# Editing a minibinder against jasmonate O-methyltransferase

Target, jasmonate O-methyltransferase from Malpighiales (possibly a single domain): MIPGGCMVLTIYGRDENNDSSVKHSPTIWEFFGMMLNDMVLEGLIEESKLDSFNIPFYGALAEEVRDLIQAEGSFTIKRLESFHVSWDASIDDRYRDTMDKYTKGKFVAKRMRAIMESILARHFGDEIVDVLFQRFSIKIGEYMETVNGEYNNHVVSMAKA

Starting binder, 93 residues: SNYEVKVKIDKDGDDYTVDAEFKDDDVVLVKAKAPIEFDKDGKARIKIPGKDGKSKLNLNLKPISDDYFSVFPQYVDKNGQRVFFMLNVKVKR

Computed backbone of the complex, before any changes:
């Protein structure tokens, strides 16, 4: 990279929770895990299979991102901002407010399936993936009626030192 | 309910120990300190029974460097409901 060059990164993150009296809503990944556990309780997935399943996404704190960039030392941070993105952000704004919960659930489930299908198939087997996402679609649609679900992201702009 | 998990990993020579605590609204439901036994791939699984004898805390550990582990705690309550957590833990020396 040329000196004076600029880079912008977007990184999946999490907020620091300083209020011990209030629990934040679960992440979409934690909600997905809760749905998987319902399938264990219903006998569709073996408990031992879920016990060994690891969701592979880590939400970094803004401080962790800053510390890593500074420790690496090749870039100077120009700006680090955090923002939230709704789980249903892929739905066109013109239709979102009038769309029924189960159609919203299908859009969110399609995005989650694109991310997770190969990981789930490898761990639980190909044959349960359709049932998994059919159930997730319904449950996430219902859940979003009462919870404003959001991803946390950090955007960092930086220049080559 | 406000669930909190705390995990610490200490290294003494070649030996690793984990100190784990799980709370619900400041009530400690699980607490243990145990040696970590790694499999051939460098991973570990630790199951800690809760104080009530019905719940449990599962810890799945995966090394990501000499100084860090990814830790995937799962709390299973007395009714069989499950909460997932994701942590990266720096090894204290």
């Amino acid at each position: 990279m040329i000196p004076g060059g600029c880079m912008v990164l977007t990184i999946y993150g999490r907020d620091e929770n300083n209020d011990s009296s209030v629990k934040h809503s679960p992440t979409i990944w934690e909600f997905f895990g809760m749905m998987l556990n319902d399938m264990v309780l219903e006998g569709l997935i073996e408990e031992s299979k879920l016990d060994s399943f690891n969701i592979p996404f880590y939400g970094a704190l803004a401080e962790e991102v800053r510390d890593l960039i500074q420790a690496e030392g090749s870039f100077t941070i120009k700006r680090l901002e955090s923002f939230h993105v709704s789980w249903d952000a892929s739905i066109d704004d013109r239709y979102r407010d009038t769309m029924d919960k189960y159609t919203k659930g299908k859009f969110v489930a399609k995005r989650m399936r694109a991310i997770m299908e190969s990981i789930l198939a490898r761990h639980f087997g190909d044959e349960i993936v359709d049932v998994l996402f059919q159930r997730f679609s319904i449950k996430i649609g219902e859940y979003m009626e009462t919870v404003n679900g959001e991803y946390n992201n950090h955007v960092v702009s930086m220049a080559k030192a | 309910s406000n669930y909190e998990v705390k995990v610490k990993i200490d290294k003494d020579g070649d030996d690793y120990t984990v100190d784990a605590e799980f709370k619900d609204d400041d009530v400690v439901l699980v607490k243990a300190k145990a040696p970590i036994e790694f499999d051939k791939d460098g991973k570990a699984r630790i199951k800690i029974p809760g104080k009530d004898g019905k719940s449990k805390l599962n810890l799945n550990l995966k090394p990501i460097s000499d100084d860090y582990f990814s830790v995937f705690p799962q709390y299973v309550d007395k009714n069989g409901q499950r909460v997932f957590f994701m942590l990266n833990v720096k090894v204290k020396r």

The site combined a helical stretch of the target, including N37, L50 and the acidic E47 and D51, with the loop from F53 to Y58. The starting binder laid its strands across this surface and also reached target S21 to K23.

All structures and outcomes here were predicted by a structural model and, though plausible, remain untested. Each step edited the incumbent, the best design so far, and was compared with it.

## Step 1: Y3V, Q74I, L87K

Binder Q74 hydrogen-bonded to the target backbone at L50, D51 and F53, while binder Y3 and L87 grazed target K23 and Y58, respectively. The variant ranked far lower and could not be placed reliably on the target. Isoleucine cannot make glutamine's side-chain hydrogen bonds, a plausible cause, although the edits were not separated.

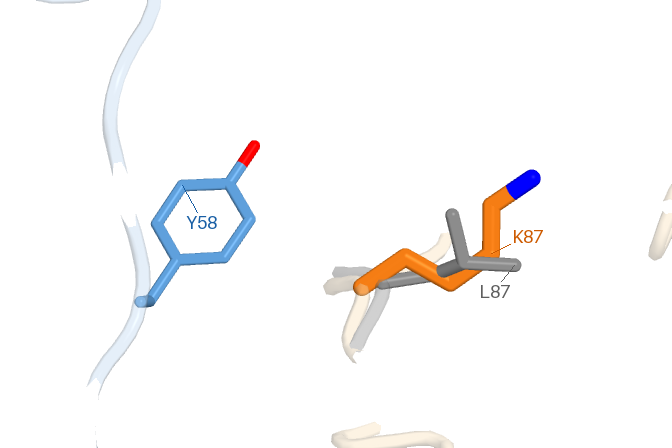
L87K beside target Y58, laid onto the incumbent's pose, with the old side chain gray, the new one orange and the target blue. Only one of the repeated predictions is pictured each time, with dashes for its possible hydrogen bonds; the description keeps to bonds found in a majority of the models.

## Step 2: Q81R

Binder Q81 made glancing contact with target N37, D38 and L41. With arginine there, the modelled interface deteriorated. The new side chain rested against target L41, and a charge beside that hydrophobic residue may have cost more than the contact returned.

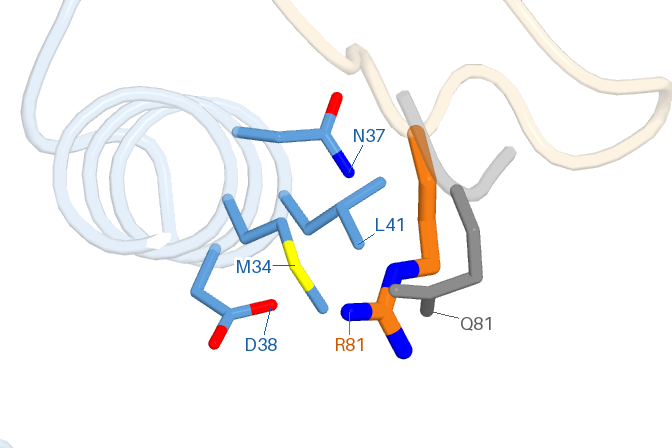
Q81R with target M34, N37, D38 and L41.

## Step 3: N2D, F84Y, M86F

Binder N2 hydrogen-bonded to the backbone of target S21 and K23. Binder F84 lay against target G33 and L50, and binder M86 against target F57. The result was inferior by the score, and its binding position was uncertain. The added charge or bulk may have fitted poorly, but no single edit could be blamed.

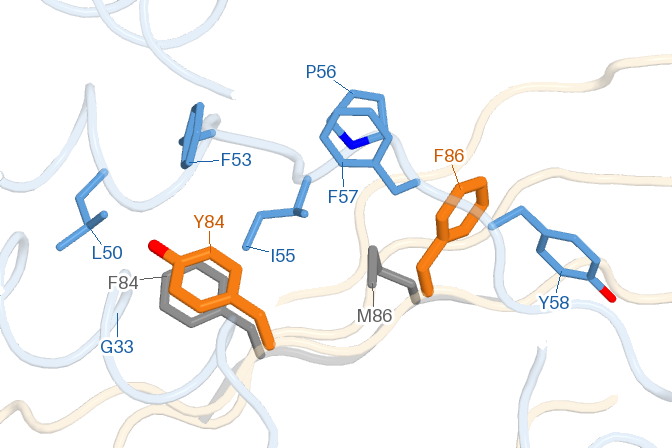
F84Y and M86F with target G33, L50, F53, I55 and F57.

## Step 4: R82Q

Binder R82 formed salt bridges with target E47 and D51, hydrogen-bonded to target N37 and leaned on target L50. The modelled interface deteriorated sharply, leaving no dependable pose. Glutamine is shorter and neutral, so this acidic patch probably needed arginine's charge, reach or both.

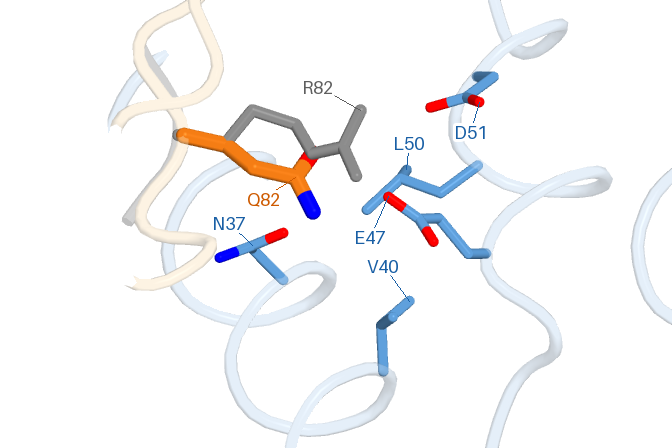
R82Q laid onto the incumbent's pose, with target N37, E47, L50 and D51.

## Step 5: N60A, Q74R, G80A

Binder N60 hydrogen-bonded to target D51 and N54, binder Q74 to the nearby target backbone, and the backbone of binder G80 to target N37. This combination was far inferior by the score, and the model could not settle on a placement. Lost hydrogen bonds, crowding by arginine or the loss of glycine's flexibility could each have contributed.

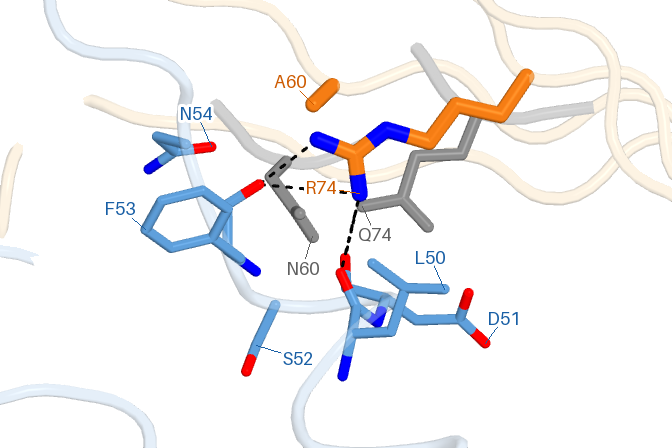
Q74R and N60A with target L50 through N54.

## Step 6: N2M, K47F, K56Q

Binder N2 contacted target S21 to K23. Both binder lysines formed salt bridges with target D51, and K56 also paired with target E47. The design ranked far lower, with no trustworthy pose. Removing two positive charges together may have spoiled the match to the acidic patch, though an effect of N2M could not be excluded.

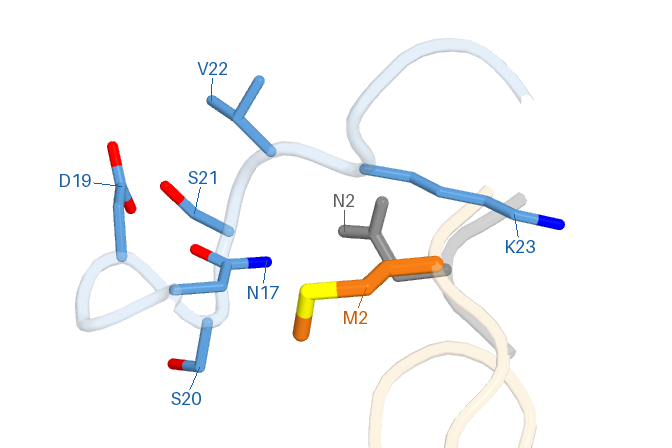
N2M laid onto the incumbent's pose, near target S21, V22 and K23.

## Step 7: Q74L

This edit replaced only binder Q74, the hydrogen-bond partner of the target backbone at L50, D51 and F53. The modelled interface deteriorated greatly, and the binder's placement became unreliable. Leucine is similar in size but nonpolar, suggesting that the target backbone needed a polar partner here.

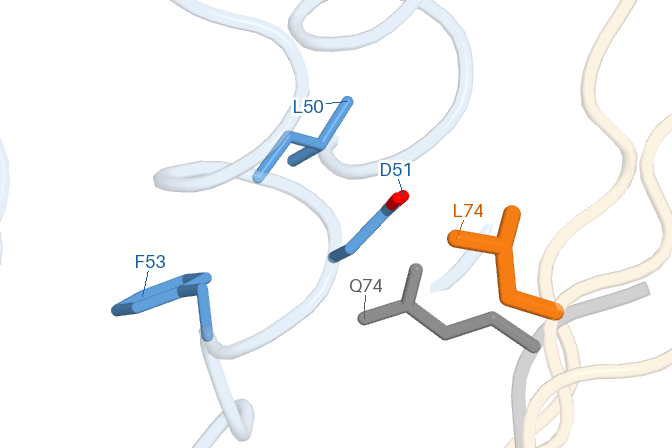
Q74L with target L50, D51 and F53.

## Step 8: P49K

Binder P49 sat in strand 4 without lasting target contact. The lysine variant ranked higher and became the incumbent. K49 also stayed clear of the target, but binder Y3 and E4 gained hydrogen bonds to target H24 and S21, respectively, while binder Q74 lost its bond to target D51. The benefit was probably indirect, since replacing proline restores a backbone NH and can make a strand more regular.

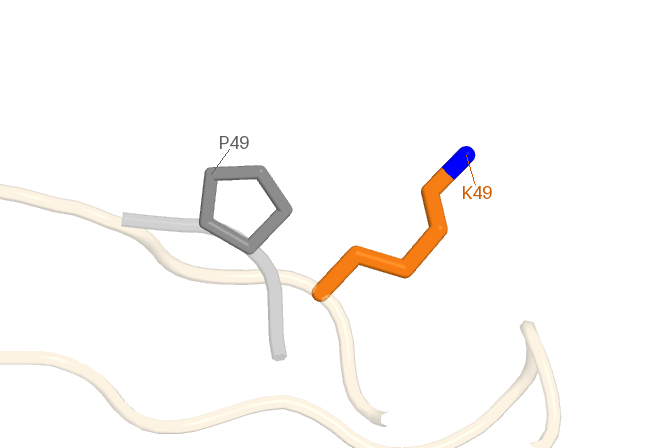
P49K, with no target residue near enough to draw.

## Step 9: V28T, K43Y, K56R

Binder V28 and K43 had no persistent target partners, whereas binder K56 bridged target E47 and D51. The modelled interface improved, and all three edits were carried forward. Binder Y43 now lay against target N54, binder R56 kept both salt bridges, and binder T28 remained out of contact. The tyrosine's added surface or arginine's broader charged group may have helped.

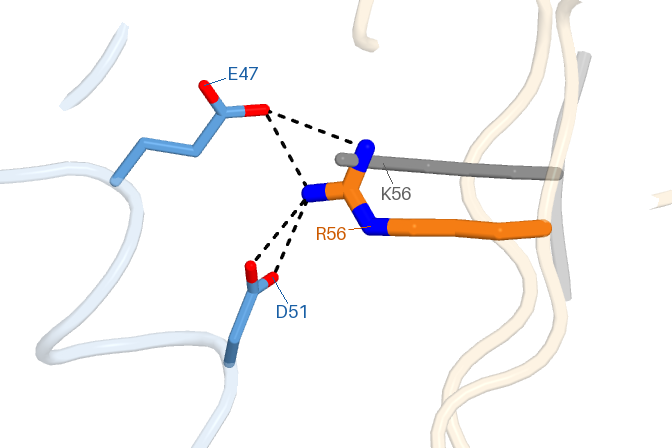
K56R with target E47 and D51.

## Step 10: V5L

Binder V5, in strand 1, shared a backbone-to-backbone hydrogen bond with target V22. The ranking was essentially unchanged, and the incumbent stayed. Leucine kept that bond, as expected for a contact that does not involve the side chain.

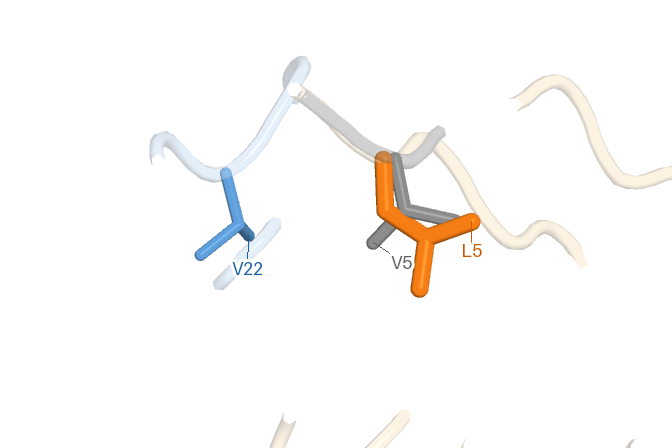
V5L with target V22.

## Step 11: R45S, F69W, F85K

Binder R45 hydrogen-bonded to the backbone of target S52, binder F69 had no regular contact, and binder F85 lay against target V22 and H24. Superior by the score, this variant became the incumbent.

Binder S45 still touched target S52, while binder W69 and K85 only brushed target Y58 and E30, respectively. The pose shifted: the binder's N-terminal region lost contacts with target S21, K23 and H24, while binder I64 met target P56 and binder Y68 met target Y58 and L68. The gain may have come from this new hydrophobic packing, with no edit individually creditable.

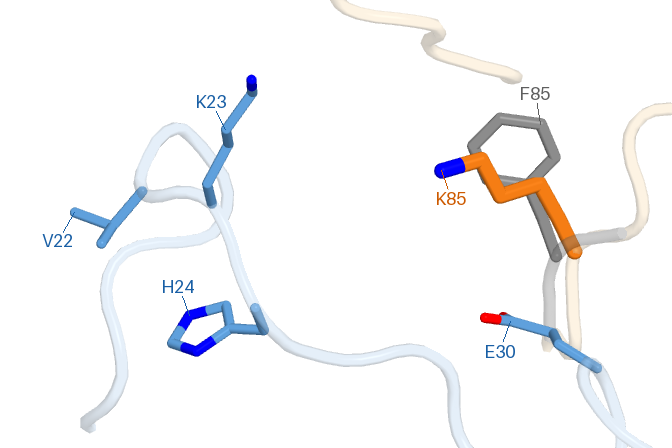
F85K with target V22, K23, H24 and E30.

## Step 12: Q81L

Binder Q81 skimmed target N37 and L41. The leucine variant ranked about level with the incumbent and was not kept. It made no sustained target contact at that position, consistent with a peripheral site offering little to gain.

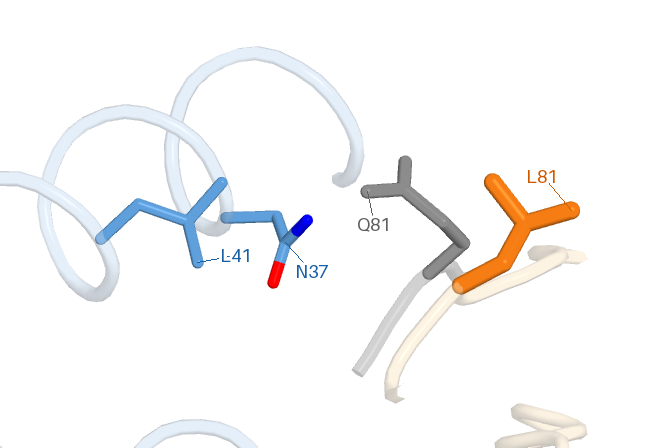
Q81L with target N37 and L41.

## Step 13: K47R, F72L, R82K

Binder K47 paired with target D51, binder F72 nestled among target W29, F53, N54 and I55, and binder R82 engaged target N37, E47, L50 and D51. The variant ranked lower. Binder R47 kept its salt bridge, but binder L72 lost target W29 and I55, and binder K82 lost the bridge to target E47 and the hydrogen bond to target N37. Leucine and lysine probably could not span as many partners as the larger originals.

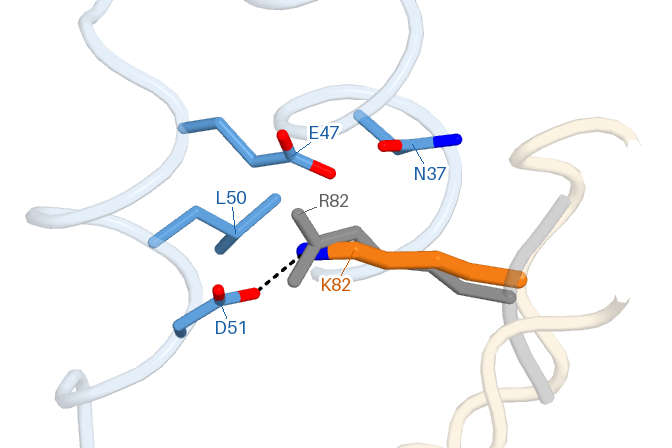
R82K with target N37, E47, L50 and D51.

## Step 14: Y68K, N88L, V89I

Binder Y68 lay against target Y58, E64 and L68. Binder N88 hydrogen-bonded to target R14, F57 and G59, and binder V89 grazed target Y58. By the score, the result was far inferior. Binder K68 and I89 made no stable contact, and binder L88 kept its packing but lost the hydrogen bonds. Binder I64 and S70 also let go of target P56, suggesting a wider loosening along the target loop.

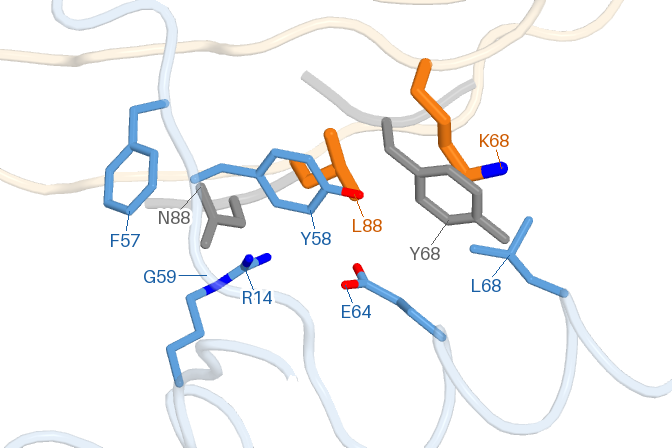
N88L and Y68K with target R14, F57, Y58, G59, E64 and L68.

## Step 15: N58Q

Binder N58 touched and hydrogen-bonded to target D51. The modelled interface held about steady, so the incumbent remained. Glutamine made the same contacts, probably because it carries the same amide. Binder K47 lost its salt bridge to target D51, perhaps offset by a new backbone hydrogen bond from binder L61 to target N54.

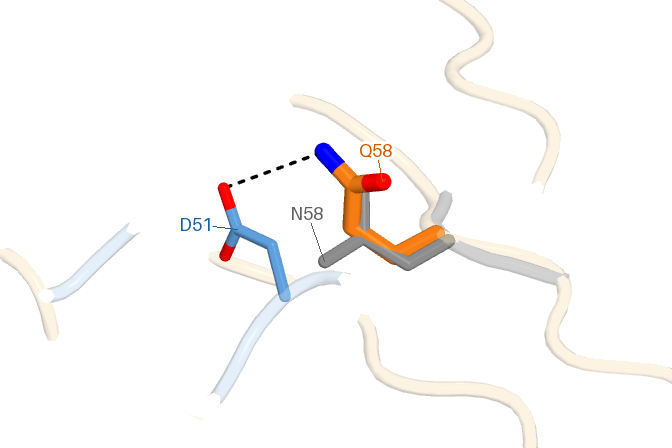
N58Q with target D51.

## Step 16: R56Y, M86F, N88A

Binder R56 bridged target E47 and D51, binder M86 rested on target W29 and I55, and binder N88 bonded to target R14, F57 and G59. The variant ranked about the same and was not adopted. Binder Y56 hydrogen-bonded to both acids, binder F86 added contact with target F57, and binder A88 retained packing without the hydrogen bonds. Gains and losses may have cancelled.

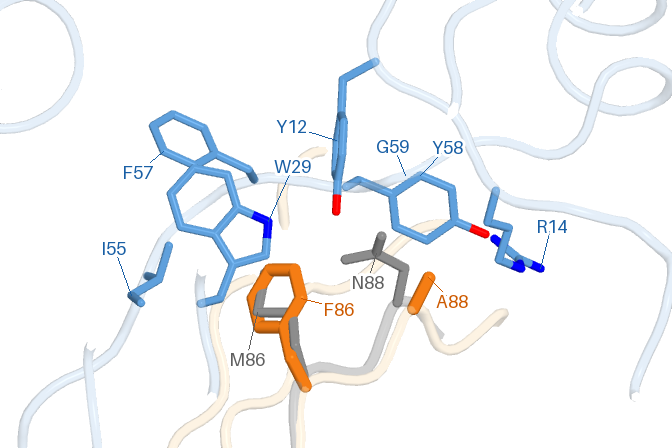
M86F and N88A with target R14, W29, I55, F57, Y58 and G59.

## The resulting design and the target's preferences

The best design came from step 11 and ranked far higher than the start, with a confidently predicted interface. It carried V28T, K43Y, R45S, P49K, K56R, F69W and F85K.

Final binder: SNYEVKVKIDKDGDDYTVDAEFKDDDVTLVKAKAPIEFDKDGYASIKIKGKDGKSRLNLNLKPISDDYWSVFPQYVDKNGQRVFKMLNVKVKR

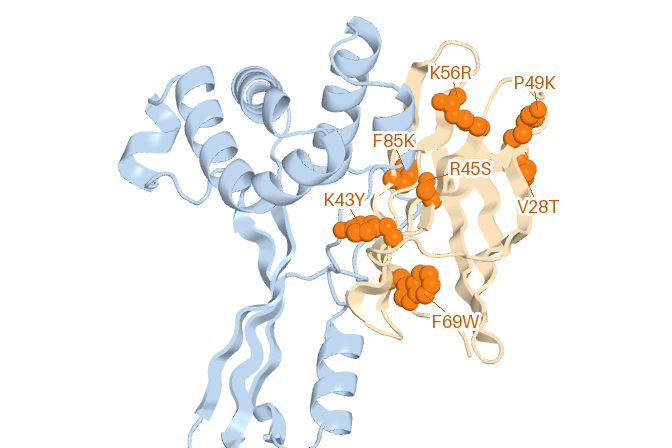
The final complex, with the target pale blue, the binder pale orange and side chains that differ from the start as orange spheres.

Around target E47 and D51, the predictions favored a polar, positively charged binder face. The clearest evidence was for arginine at binder position 82 and a hydrogen-bonding glutamine at 74. Binder position 58 accepted either amide, and 56 accepted lysine, arginine or, alongside other edits, tyrosine.

Along the target's F53 to G59 loop and neighboring helices, the favored design used aromatic or hydrophobic side chains at binder positions 43, 64, 68, 72, 84 and 86. Binder N60, S70 and N88 supplied hydrogen bonds to the target backbone. These preferences were less certain, resting on contacts and combined edits.

The predictions argued against neutralizing binder R82, making Q74 nonpolar, placing arginine at 81 or keeping proline at 49. More tentatively, they disfavored removing the binder's charges at 47 and 56 together, or giving up its aromatic rings at 68 and 72.